Side-chain replacements in a minibinder against an archaeal nucleotidyltransferase

The site on this archaeal nucleotidyltransferase posed a problem of mixed chemistry. Its helices displayed aromatic and aliphatic side chains alongside charged ones, so a binder had to cover greasy surface while accommodating groups that are costly to strip of water. A 67-residue helical minibinder was varied against this site, and each mutant was compared with the template, meaning the best design up to that point. All structures and effects described here were computed, and none was confirmed by experiment.

Target sequence: MGRTALTYRQRLQLELDKWRKFKKALLKDEKEVFESLVGHAYRYAHAASMYPERDSFDLFIMSSLLSHEERLRALERELKVGMRVDARLAP

Starting binder sequence: PSLPEIRRFLENIETLPEILLAMLELHVAEAGSPSPSDRFLFRETGRSMRNVPRLLRMLRAVERAAA

Predicted complex (target, then binder):
């Protein structure tokens, strides 16, 4: 019998399965980065589910890039605090 | 987070946009042409790649001040 409509998370898993050989070709450190991307893609599942007509690959890349940009900007703020030689947050 | 933790993170983050670009290139090649969202993602990933060296220079300055 045919399948019912897939959720975003199910579509994402099928998409990631297509990239299994690509992942195997990555160096060990690169595989760790790839797994981090996968985690970030699930982080935006609720927003992504609002676009069932959009390609799951595009949603994956968009979610990963957004998470990456958030992390870069947060780190930049942290480093700017450190450049002012302010140690209030140091361990 | 500590400076060594920040350095380890920044070193790994240089690889992330390269992986995204490789995936985008393979995806567009299979589709035959980039969609408007693909073009946007190419541009933003490239911008992100250019920002990483700047952040590494900032980290080195903080590390020197802490030494």
């Amino acid at each position: 019998m045919g399948r019912t409509a897939l959720t975003y998370r199910q579509r994402l898993q099928l998409e990631l399965d297509k990239w299994r050989k690509f992942k195997k070709a990555l160096l060990k450190d690169e595989k760790e980065v790839f797994e981090s991307l996968v985690g970030h893609a699930y982080r935006y599942a609720h927003a992504a589910s609002m676009y069932p007509e959009r390609d799951s690959f595009d949603l994956f890349i968009m979610s990963s890039l957004l998470s990456h940009e958030e992390r870069l900007r947060a780190l930049e703020r942290e480093l700017k605090v450190g450049m002012r030689v302010d140690a209030r947050l140091a361990p | 987070p500590s400076l060594p933790e920040i350095r380890r993170f920044l070193e790994n983050i240089e690889t992330l946009p390269e992986i995204l670009l490789a995936m985008l290139e393979l995806h567009v090649a299979e589709a035959g042409s980039p969609s408007p969202s693909d073009r946007f993602l190419f541009r933003e990933t490239g911008r992100s790649m250019r920002n990483v060296p700047r952040l590494l220079r900032m980290l080195r300055a903080v590390e020197r001040a802490a030494a």

M23L was predicted to weaken binding. In the template, M23 on the binder's first helix sat among the target's aromatic W19, F22, F34, F57 and F60. With leucine there, the binder could not be placed reliably, so no new contacts could be read. Methionine's slender, flexible chain probably fitted between the rings better than a branched one.

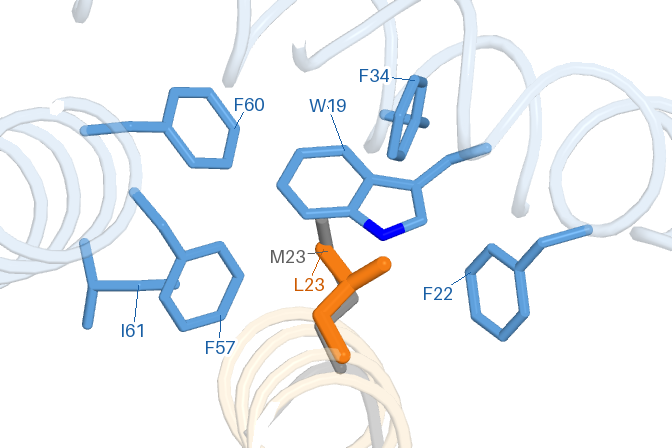
M23L near target W19, F22, F34, F57 and F60, with the old side chain in gray, the new one in orange and target residues in blue. Each close-up shows one of several predicted models, with close polar atoms joined by dashes; the text counts only contacts that most of the models share.

E44Y made for an essentially unchanged binder in the prediction. The glutamate, on the second helix, had only grazed target L65, whereas tyrosine lay against L65 and E69 and hydrogen-bonded to the latter. The added contacts brought no clear benefit, and the replacement was not kept.

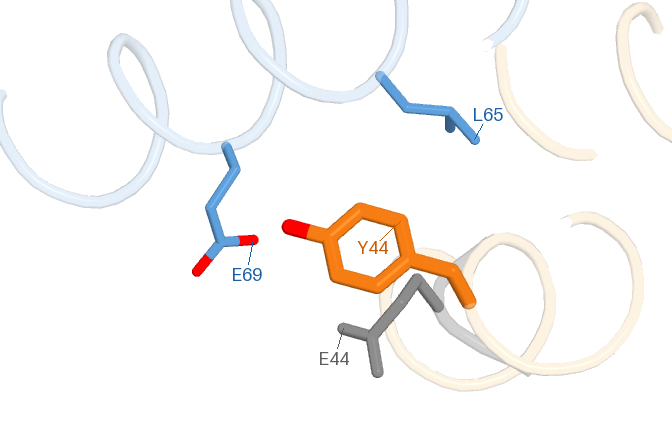
E44Y beside target L65 and E69.

Modelled engagement by the D38K mutant stayed about the same. The aspartate on the second helix had sat near the like charge of target D58. Lysine formed salt bridges to target D55 and D58 and touched F57. The cost of desolvating and ordering a lysine may have offset the attraction, and the template stood.

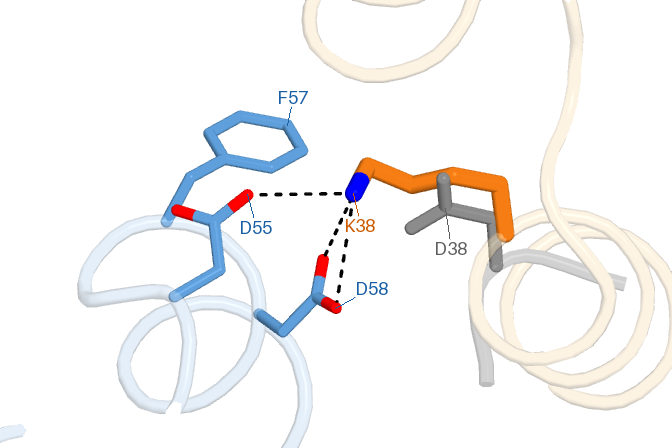
D38K with target D55, F57 and D58.

S35D appeared neutral in the calculation. This binder loop serine had scarcely reached target D58, and aspartate put a negative charge close to it. Water or loop flexibility may have softened the repulsion. Serine was retained.

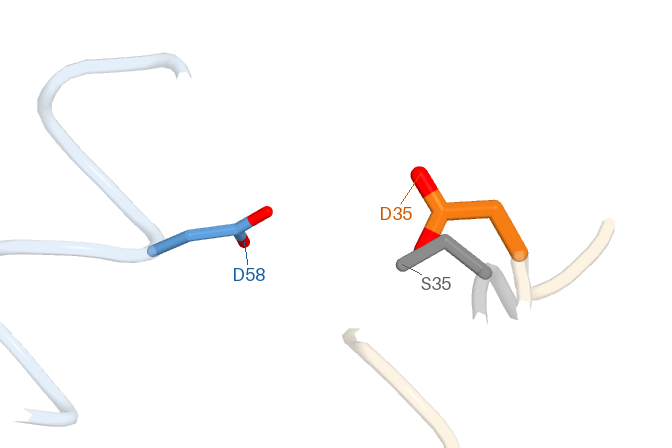
S35D next to target D58.

L55I was predicted to leave the binder about level with the template. Leucine on the second helix had rested on target L72 and E76, while isoleucine met L75 and E76. Elsewhere, binder N12 gained target V33 and binder V62 lost target M83. The trade seemed even, and leucine stayed.

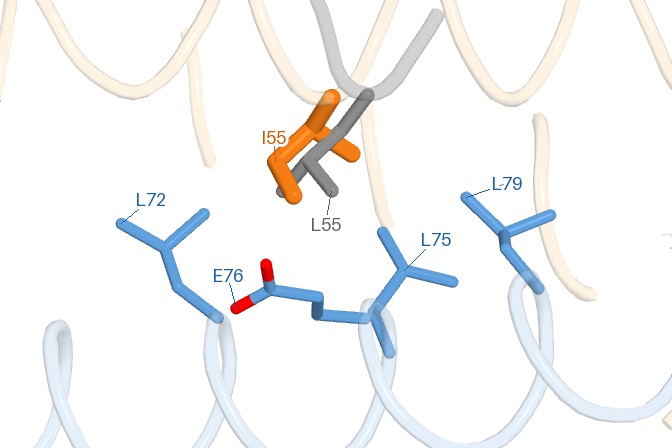
L55I among target L72, L75, E76 and L79.

In the screen, M23Y was predicted to weaken binding severely. Where methionine had nestled in the target's aromatic cluster, tyrosine left no trustworthy arrangement of the complex. Together with M23L, this suggested that the pocket selected for shape and flexibility, and that a rigid ring with a hydroxyl suited it poorly despite the aromatic surroundings.

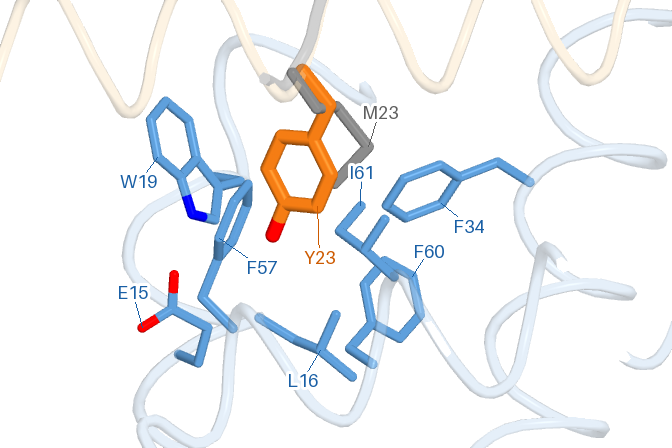
M23Y with target W19, F34, F57 and F60.

F9E made for a far better predicted binder. Phenylalanine on the first helix had lain against target R71 and L75. Glutamate kept the L75 contact and formed a salt bridge with R71, which binder I13 now touched as well. Pairing the arginine's charge while retaining some packing probably explained the gain. This mutant became the template.

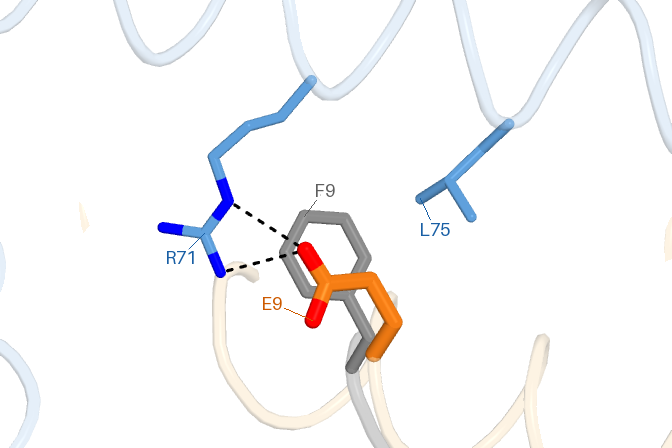
F9E beside target R71 and L75.

With P1A, L16Y and M58R together, computed engagement persisted much as before. Alanine at the binder's N-terminus largely gave up proline's contact with target E78. Tyrosine on the first helix kept leucine's contacts with target V33, L37 and H68 and added a hydrogen bond to S36. Arginine on the second helix exchanged packing against target L79 for a salt bridge to E76, but approached the positive K80. Gains and losses may have cancelled, and none of the replacements was carried forward.

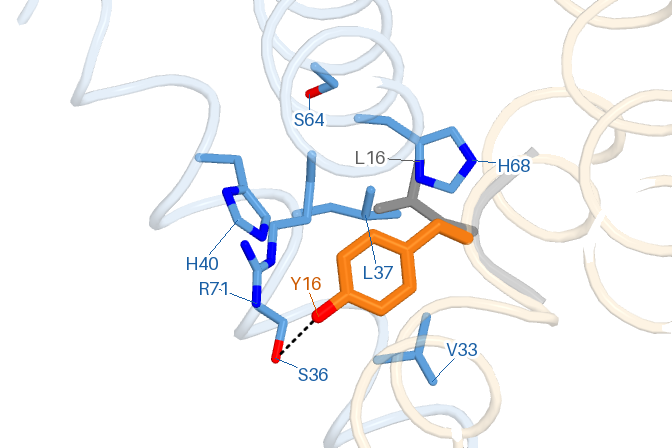
L16Y with target V33, S36, L37 and H68.

The combination of L16Y, L41R and V62E appeared to compromise predicted binding badly. Tyrosine made the same contacts as in the previous mutant. On the second helix, arginine kept leucine's contacts with target D58 and I61 and added a salt bridge to D58, while binder S37 lost its hydrogen bond to that residue. Glutamate took valine's place against target M83. Putting charges against nonpolar I61 and M83 was a plausible cost, although no single replacement could be blamed.

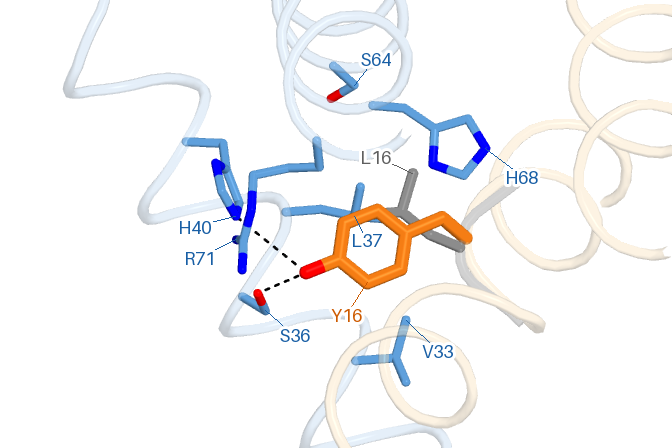
L16Y in this mutant, near target V33, S36, L37 and H68.

Against the template, T45I was predicted to make little difference. Threonine on the second helix had only brushed target I61 and L65. Isoleucine settled against L65, but binder L24 lost target I61, perhaps balancing the gain. Threonine stayed.

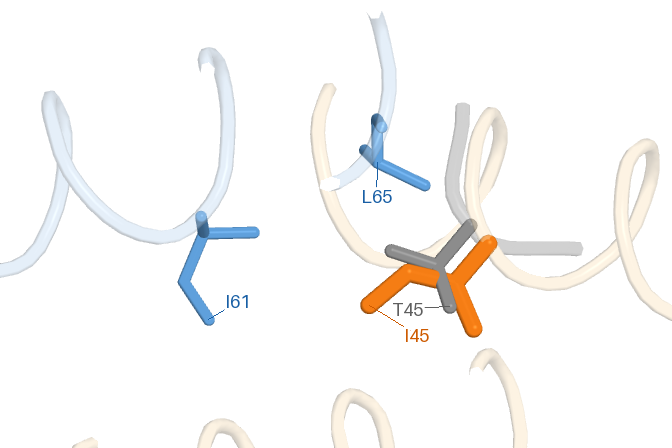
T45I near target I61 and L65.

L59Y was predicted to strengthen binding. Both side chains leaned on target L79 from the second helix, so the local contacts did not explain the gain. Farther away, binder N12 and T15 picked up target V33, binder T15 also met target E30, and binder L24 lost target I61, hinting at a small change in seating. The template now carried F9E and L59Y.

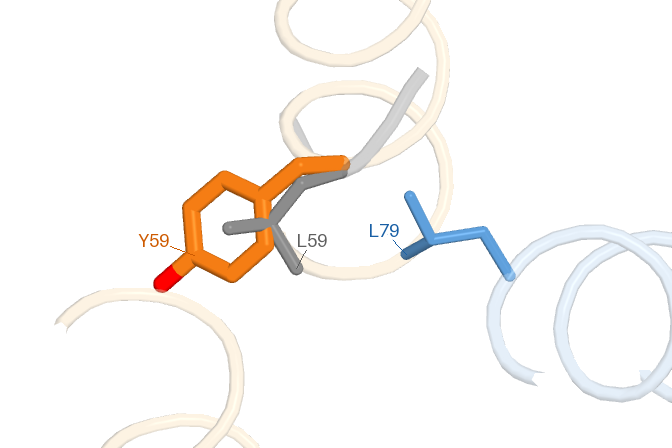
L59Y beside target L79.

L10H, I13S and L16P together made for a far worse binder in the prediction. In the template, L10 had covered target L75, I13 had met target H68 and R71, and L16 had contacted target V33, L37 and H68. The mutant had no dependable placement. Losing nonpolar side chains from the first helix and inserting a proline, which cannot donate a backbone hydrogen bond, could both have contributed.

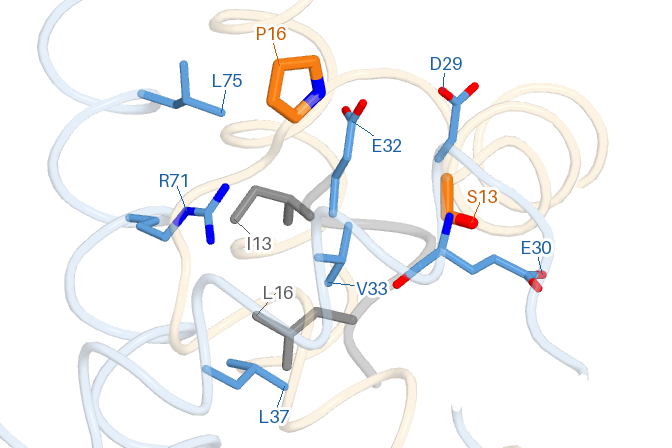
L16P and I13S, laid onto the earlier design's pose, near target V33, L37, R71 and L75.

Modelled engagement by the mutant carrying T15Y, L16D and E44L waned. Threonine on the first helix had rested on target E30 and V33, but tyrosine hardly reached V33. Aspartate lost leucine's contact with target V33, although it hydrogen-bonded to H68 and formed a salt bridge with R71. Leucine at binder position 44 met target M62 and L65, where glutamate had contributed little. Poorer coverage of V33 may have outweighed the additions, but the effects could not be separated.

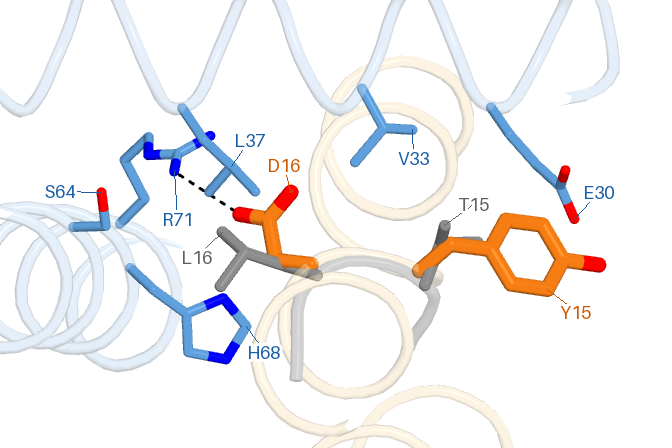
L16D and T15Y with target E30, V33, L37, H68 and R71.

L16G alone appeared to compromise computed binding sharply. Leucine had spanned target V33, L37 and H68, while glycine made only glancing contact with V33 and L37. Binder S48 and N51 also lost target H68 and L72, respectively, and new contacts elsewhere did not compensate. In this template, removing the side chain probably left the region around target H68 poorly held.

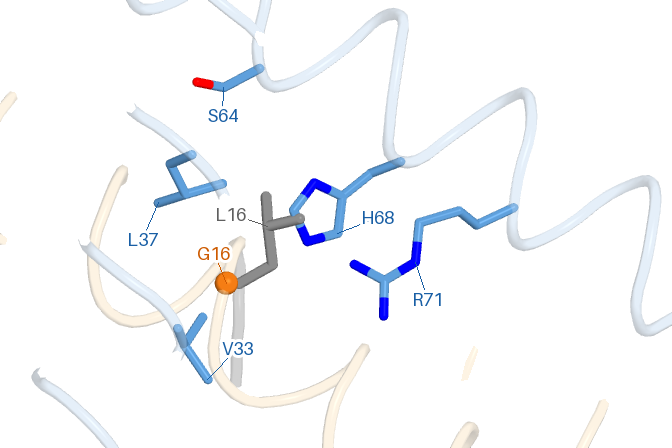
L16G near target V33, L37 and H68.

T45I, now tried on the template containing Y59, was predicted to give a poorer binder. Isoleucine again turned a marginal contact with target L65 into packing, but this time binder T15 lost target E30 and binder S48 lost target H68. In both backgrounds the local gain came with losses elsewhere, whose cost apparently depended on the rest of the sequence.

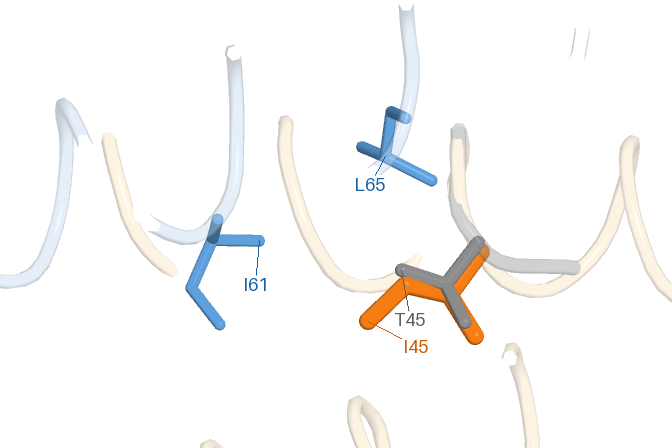
T45I in this background, with target I61 and L65.

L16G, P17N and Y59L together were predicted to strengthen binding. Glycine again gave up most of leucine's packing. Next to it on the first helix, asparagine hydrogen-bonded to target H68, which proline had simply rested against. The restored L59 touched target L79 as tyrosine had, and binder I19 and L20 gained target F34 and L37, respectively. Because L16G alone had fared badly and Y59L undid an earlier gain, one reading was that the new hydrogen bond, or the removal of a helical proline, compensated. P17N was never tested alone, however, so the credit belonged to the combination, which was kept.

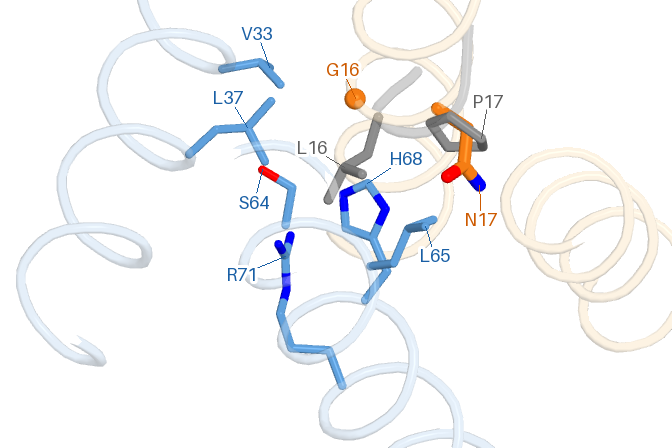
L16G and P17N with target V33, L37, S64, L65 and H68.

That mutant was the best design overall, differing from the start by F9E, L16G and P17N. It was predicted to bind far better than the starting design, and its interface was modelled with confidence.

Final binder sequence: PSLPEIRRELENIETGNEILLAMLELHVAEAGSPSPSDRFLFRETGRSMRNVPRLLRMLRAVERAAA

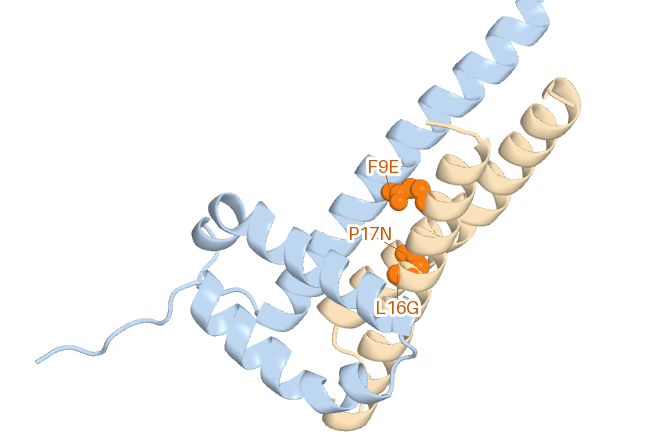
The whole final complex, with the target in pale blue, the binder in pale orange and side chains that differ from the start as orange spheres.

Taken together, the predictions favored a nonpolar binding face with a few well-placed polar partners. Binder position 23 needed methionine, rather than leucine or tyrosine, in the target's aromatic cluster, with binder I19, A22 and L26 packing nearby. Position 9 did much better with a glutamate facing target R71 than with phenylalanine. Near target V33, L37 and H68, leucine served at binder position 16, and glycine was favored only when accompanied by N17 and L59. The best design also kept nonpolar side chains at binder positions 10, 13, 20, 41, 55, 58, 59 and 62, along the target's aliphatic surface.

The predictions argued against removing the side chain at binder position 16 on its own, against combining polar residues at 10 and 13 with proline at 16, and against the combinations that put charges at 41 and 62 or tyrosine at 15 with aspartate at 16. Extra contacts at binder positions 38, 44 and 45 earned no predicted benefit, and isoleucine at 45 could do harm. What they favored most clearly was to preserve the methionine in the aromatic pocket and give target R71 an acidic partner.